Side-chain changes in a minibinder against a bacterial sorting domain

This site posed a mixed chemical problem: a binder had to cover a greasy loop and the neighbouring strands while accommodating the charged side chains and backbone polar groups around them. The target was a bacterial secretion system C-terminal sorting domain-containing protein, and the binder was a helical design of 69 residues.

Target sequence: MEEVFNYEIGAYPNPFNPSTTIRYQIPEDGMVTLMVYDILGREVKTLVNNFKTKGRYEVTFDASNFASGLYIYEITSGSYKASKKMTLIK

Starting binder: ESEFLAELERIVRRIAAALSPEEREDPALYRRFARRNGGLFARLDNFLDRMGDEDISEYLRIIRRIFRQ

Folding the sequences together gives this model.
Amino acid sequence: MEEVFNYEIGAYPNPFNPSTTIRYQIPEDGMVTLMVYDILGREVKTLVNNFKTKGRYEVTFDASNFASGLYIYEITSGSYKASKKMTLIK
Amino acid sequence: ESEFLAELERIVRRIAAALSPEEREDPALYRRFARRNGGLFARLDNFLDRMGDEDISEYLRIIRRIFRQ
Repeated sequence: MEEVFNYEIGAYPNPFNPSTTIRYQIPEDGMVTLMVYDILGREVKTLVNNFKTKGRYEVTFDASNFASGLYIYEITSGSYKASKKMTLIK
Repeated sequence: ESEFLAELERIVRRIAAALSPEEREDPALYRRFARRNGGLFARLDNFLDRMGDEDISEYLRIIRRIFRQ
């Protein structure tokens, strides 16, 4: 029986200081963009912007130079788009 | 839900009305603005903290609409 993958994304730990690992999974090959925004939608960091094969991945967000507060991360892959929040507590 | 997002949009529009383009773009000016308007930002943080993940995507759409250039 084949393993069933859905798109999935989460940041661990959350809240974090000053780094967190964003884990995501891609059920089909394609271009992946993973962006971090502040609460007013200002682009803060591009974490992923390349082709990914089906699988599970991790990327680290290092917020050492960022202010404490709430941040939003958004993954785009094909027609899939999802956003979640994460909290930096320094 | 729609009332929750409507109130959230009102808070964002109040911030947008007070925030200059220079303050939005310059990190030092932005930090001063956020400190000066701490009450509005605290209210926004409180709403976002209670928001589920499915609503965060809609929040981003609202933000992008309000701050579109």

All structures and binding effects described here were computed, not measured at the bench.

The target loop presented Ile39 and Leu40 between Asp38 and Arg42, and its strands contributed Tyr37, Leu70, Ile72, Glu74 and the stretch from Lys81 to Lys85. Each step changed the current lead, meaning the best binder so far, initially the starting design.

1. Tyrosine went in place of loop residue Leu19, which grazed target Leu40, and valine in place of Phe67, which lay against that leucine. The prediction: a much worse binder. No reliable pose emerged, so contacts could not explain the loss or divide the blame.

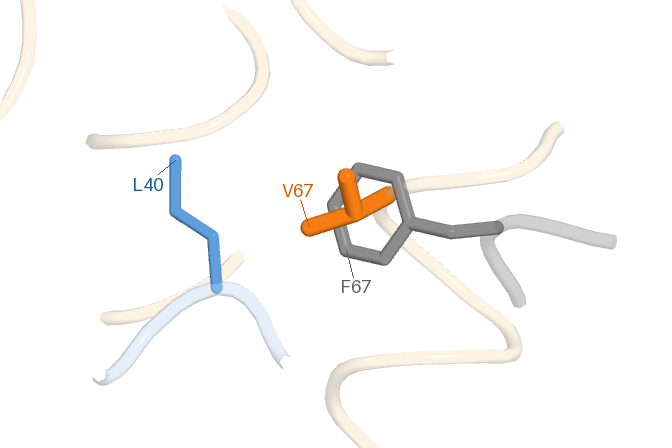
Valine in place of Phe67 near target Leu40, with the old side chain gray, the new one orange and the target blue. These views use one predicted model apiece and draw its polar contacts as dashes; the text follows the consensus of the predictions, so the two can differ.

2. Next came glutamate in place of Arg24, a helix 2 residue that hydrogen-bonded to the backbone of target Leu40 and held target Arg42 by packing and a main-chain bond. The computed result was a large regression from the current lead. Glu24 only brushed Arg42, probably because a carboxylate cannot replace arginine as a hydrogen-bond donor.

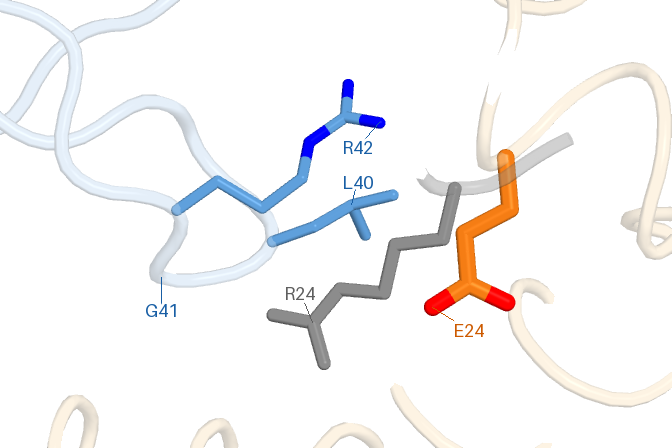
Glutamate in place of Arg24, with target Leu40, Gly41 and Arg42.

3. Glutamine went in place of Asp53, salt-bridged to target Lys84, and tyrosine in place of Ile63, packed against target Leu40. The predicted affinity trailed that of the current lead by far. The binder could not be placed with confidence, leaving the cause unresolved.

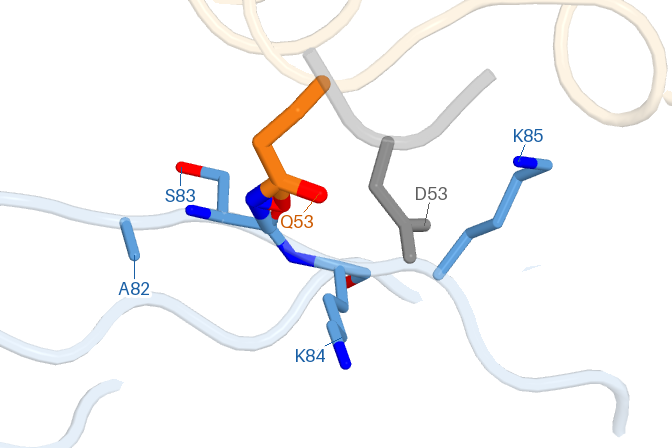
Glutamine in place of Asp53, with target Ala82 through Lys85.

4. Tyrosine in place of Phe41, which met target Leu40 from helix 3, accompanied isoleucine in place of Leu60, which met target Ile72 from helix 4. Introducing both sharply decreased the modelled affinity. There was no trustworthy pose to show whether the added hydroxyl or the altered branching mattered.

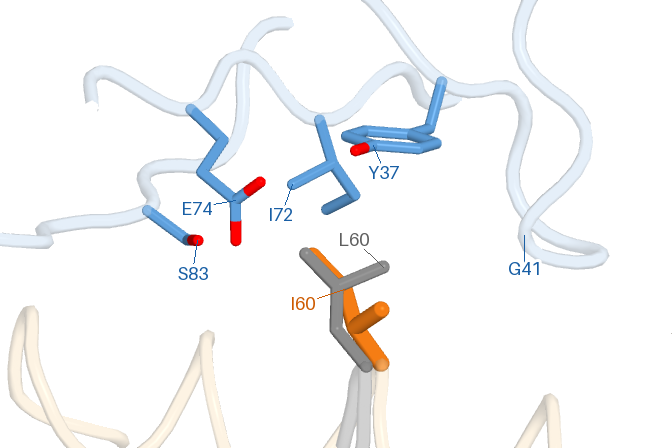
Isoleucine in place of Leu60, with target Tyr37, Ile72 and Glu74.

5. Aspartate went in place of Tyr30, whose ring rested on target Leu40 and Arg42 from helix 3. Relative to the current lead, the predicted interaction was weaker. Asp30 formed a salt bridge with Arg42, which binder Pro27 now also touched, but sat near target Asp38. Repulsion and lost ring packing probably outweighed the gains.

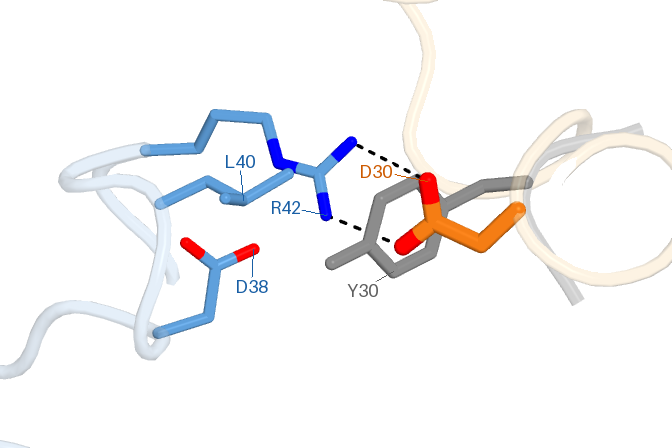
Aspartate in place of Tyr30, with target Asp38, Leu40 and Arg42.

6. Alanine went in place of Asp49, on helix 3, whose main chain hydrogen-bonded to target Lys85. In this binder the change had essentially no effect on predicted binding, and was not kept. Ala49 made the same bond, suggesting that the side chain contributed little.

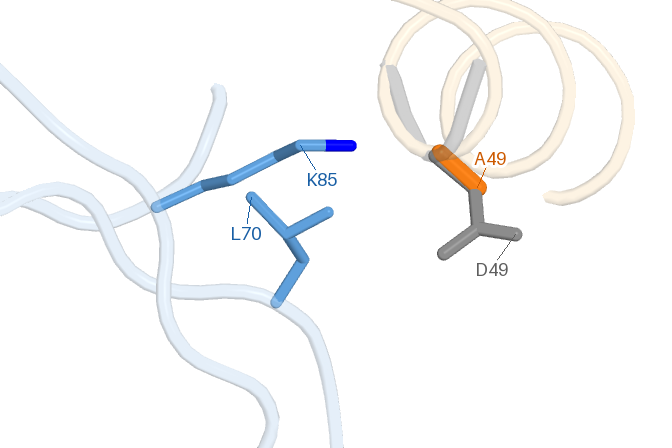
Alanine in place of Asp49, with target Leu70 and Lys85.

7. This step put tryptophan in place of Tyr59, a helix 4 residue that lay against target Ile39 and Ile72 and hydrogen-bonded to the Ile39 backbone. The prediction: a far poorer binder. Trp59 found no stable contact, binder Phe41 left target Leu40, and the main-chain bonds to target Lys85 disappeared. Despite new contacts elsewhere on helix 4, the larger ring apparently did not fit.

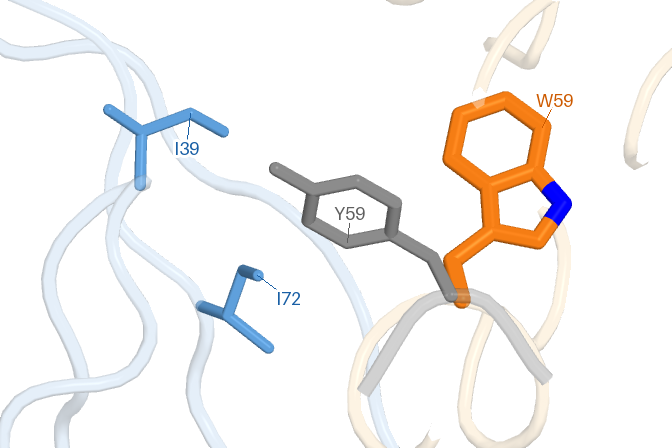
Tryptophan in place of Tyr59, with target Ile39 and Ile72.

8. Tyrosine went in place of Arg64, on helix 4, which hydrogen-bonded to target Tyr37 and paired with target Glu74, though near the target's positive Lys81. The model registered a regression from the current lead. Tyr64 merely skimmed Tyr37, so arginine's polar contacts seemed worth more than any relief from repulsion.

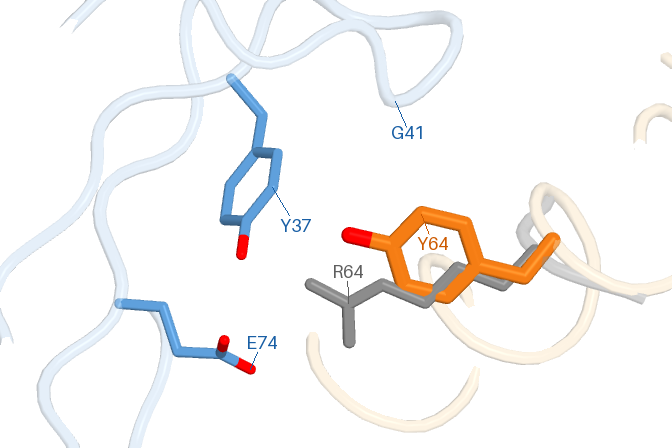
Tyrosine in place of Arg64, with target Tyr37, Gly41 and Glu74.

9. Glutamate in place of Asp49, main-chain bonded to target Lys85, came with asparagine in place of Asp53, the salt-bridge partner of target Lys84. The expected affinity roughly equalled that of the current lead, which stayed. Glu49 kept its bond and reached target Leu70, while Asn53 still lay against Lys84. The salt bridge looked dispensable, unless the new packing offset its loss.

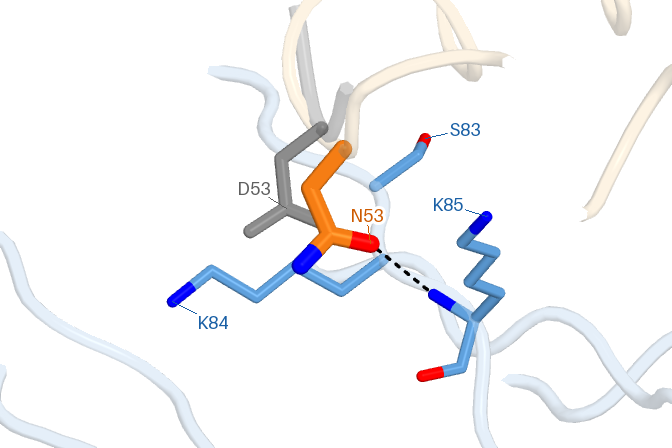
Asparagine in place of Asp53, with target Ser83, Lys84 and Lys85.

10. Asparagine went in place of Arg64, the partner of target Tyr37 and Glu74. Introducing it decreased the predicted affinity. Asn64 held no lasting contact, and binder Tyr30 and Leu48 lost their links to target Arg42 and Lys85, respectively. As with tyrosine, a neutral side chain apparently could not replace a long, positive one.

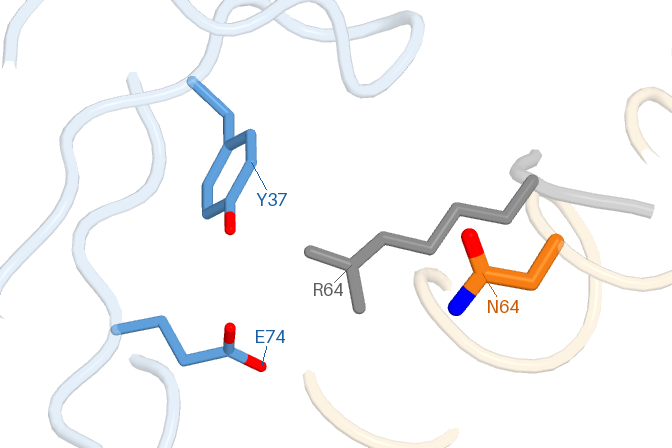
Asparagine in place of Arg64, with target Tyr37 and Glu74.

11. On helix 4, arginine went in place of Asp53, paired with target Lys84, and tyrosine in place of Ile56, seated on target Ile72 and Ser83 through Lys85. Relative to the current lead, the modelled interaction was far weaker. Tyr56 kept that seat and added a main-chain bond to Ser83, but Arg53 made little contact, and the main-chain bonds to Lys85 gave way to a salt bridge from binder Asp49. Charge reversal, added bulk or both may have been responsible.

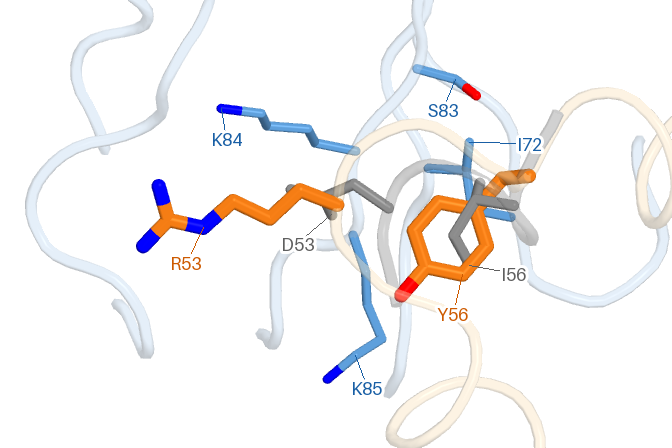
Tyrosine in place of Ile56 and arginine in place of Asp53, with target Ile72 and Ser83 through Lys85.

12. Isoleucine went in place of Leu60, which touched target Ile72, and glycine in place of Ile63, which touched target Leu40. Together they severely impaired predicted binding. Ile60 spread onto target Tyr37 and Glu74, Gly63 scarcely reached the loop, and binder Arg64 traded target Glu74 for target Glu43. Glycine plausibly cost packing and helix stability, but its effect was not isolated.

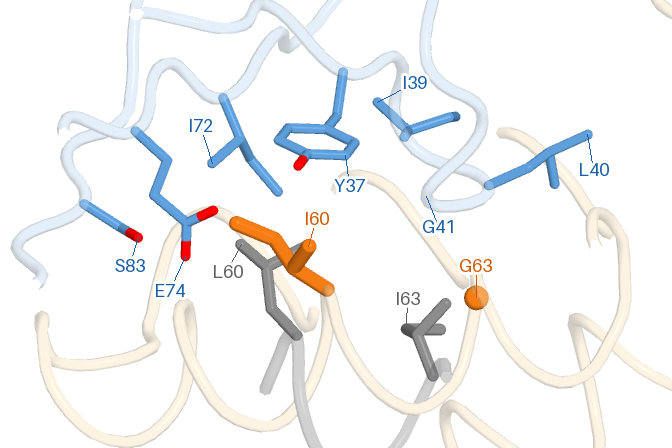
Isoleucine in place of Leu60 and glycine in place of Ile63, with target Tyr37, Leu40, Ile72 and Glu74.

13. Phenylalanine went in place of Tyr59, whose hydroxyl bonded to the backbone of target Ile39. The prediction: a worse binder. The ring still met target Ile39 and Ile72, but the pose shifted, with binder Ile15 and Phe41 leaving target Leu40 and helix 3 gaining contact with target Leu70. The hydroxyl probably helped hold the binder in register.

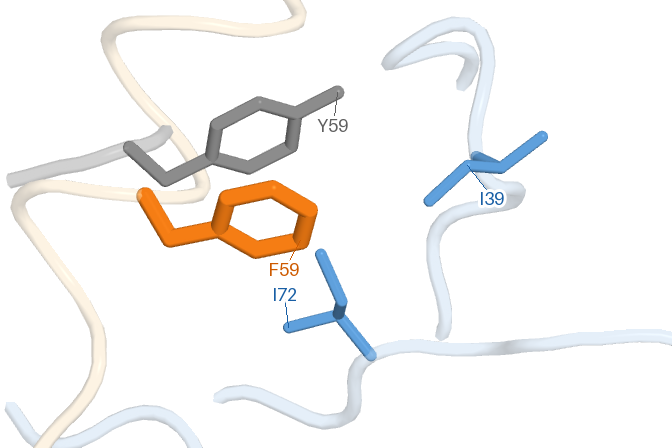
Phenylalanine in place of Tyr59, with target Ile39 and Ile72.

14. Lysine in place of Arg24, which gripped target Leu40 and Arg42, came with alanine in place of Ser57, which grazed target Ala82 and Ser83. The pair was computed to be a regression from the current lead. Lys24 kept only the main-chain bond to Arg42, and Ala57 remained peripheral. The lost arginine contacts were the likelier cause, though this step could not separate the changes.

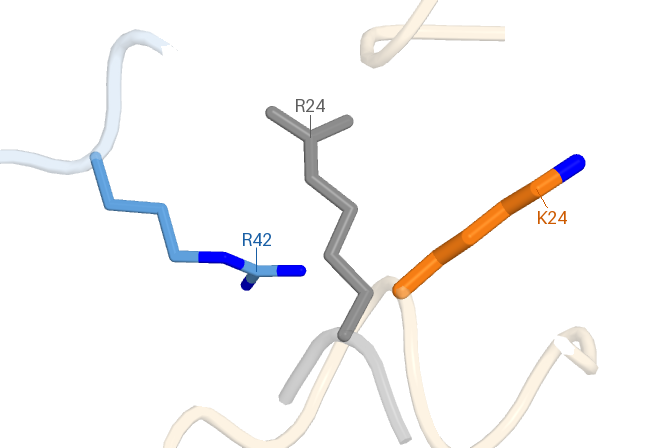
Lysine in place of Arg24 near target Arg42, with the old binder laid onto the new pose.

15. Alanine went in place of Asp49, main-chain bonded to target Lys85, and leucine in place of loop residue Met51, which hardly reached that lysine. The predicted affinity exceeded that of the current lead, and both changes were carried forward. Ala49 kept its bond, Leu51 added its own main-chain bond to Lys85, and binder Asp45 bonded to the backbone of target Leu70, although binder Phe67 slipped off target Leu40. Since alanine alone had been neutral, leucine probably made the difference, perhaps by settling the binder's loop.

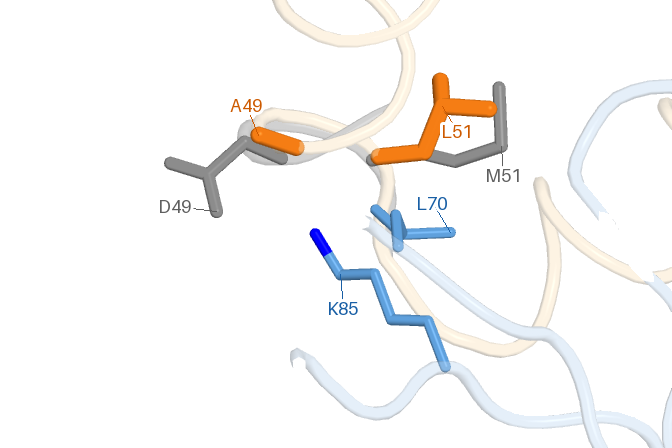
Alanine in place of Asp49 and leucine in place of Met51, with target Leu70 and Lys85.

16. Glutamate went in place of Asp45, on helix 3, which lay against target Leu70 and bonded to its backbone. Introducing it increased the predicted affinity, and this design became the current lead. Glu45 made the same contacts, so they did not explain the gain; the extra methylene may have eased the bond's geometry.

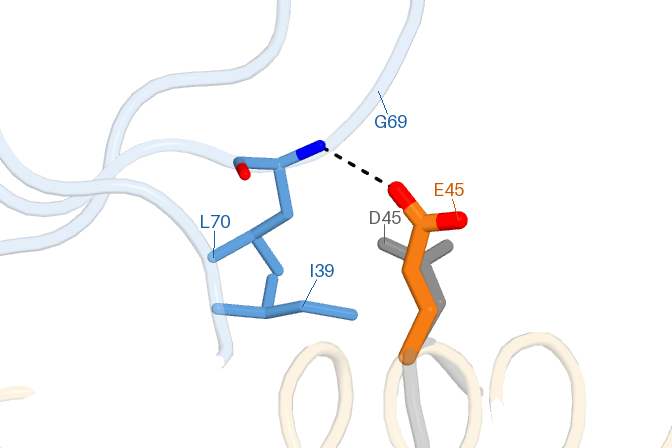
Glutamate in place of Asp45, with target Ile39, Gly69 and Leu70.

17. Lysine alone went in place of Arg24, which still engaged target Leu40 and Arg42. Relative to the current lead, the predicted interaction was much weaker. Lys24 retained only the main-chain bond to Arg42. Despite some new contacts elsewhere, binder Ile15 and Phe41 left Leu40, and binder Glu45 lost its bond to target Leu70. Positive charge was apparently insufficient without the guanidinium group's reach and shape.

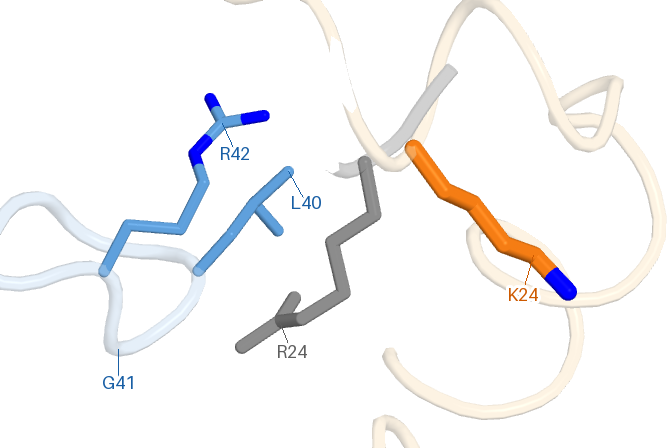
Lysine in place of Arg24, with target Leu40, Gly41 and Arg42.

The best design came from step 16, with glutamate in place of Asp45, alanine in place of Asp49 and leucine in place of Met51. It was predicted to bind far better than the starting design, with a confidently modelled interface in which binder Phe67 again met target Leu40.

Final binder: ESEFLAELERIVRRIAAALSPEEREDPALYRRFARRNGGLFARLENFLARLGDEDISEYLRIIRRIFRQ

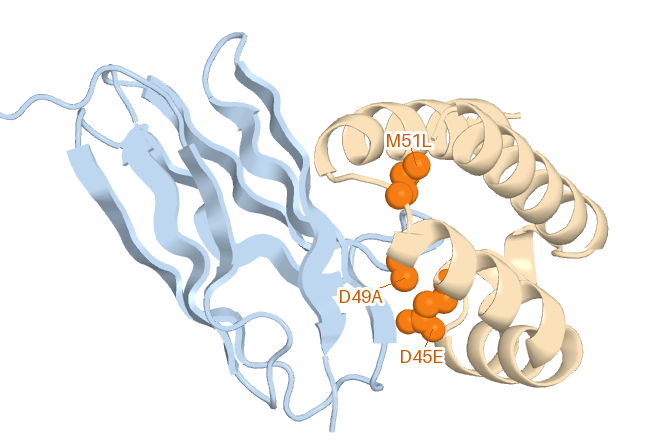
The final complex, with the target pale blue, the binder pale orange and the side chains that differ from the start as orange spheres.

Overall, the predictions favored nonpolar cover secured by hydrogen bonds involving backbone. Binder Ile15, Tyr30, Phe41, Ile63 and Phe67 surrounded target Leu40, binder Leu44 and Leu48 covered target Ile39, and binder Ile56 and Leu60 covered target Ile72, though most were never tested singly. The favored polar anchors on the binder were arginine at 24, tyrosine at 59 and glutamate at 45, each bonded to target backbone, and arginine at 64, facing target Tyr37 and Glu74. Near target Lys85 the binder's main chain made the bonds, with leucine favored at 51 and latitude at 49. The predictions argued against even conservative substitutes for binder Arg24 and Tyr59, neutral replacements for its Arg64, and an acid beside target Asp38. Less certainly, they also argued against large size changes among the binder's hydrophobic contacts.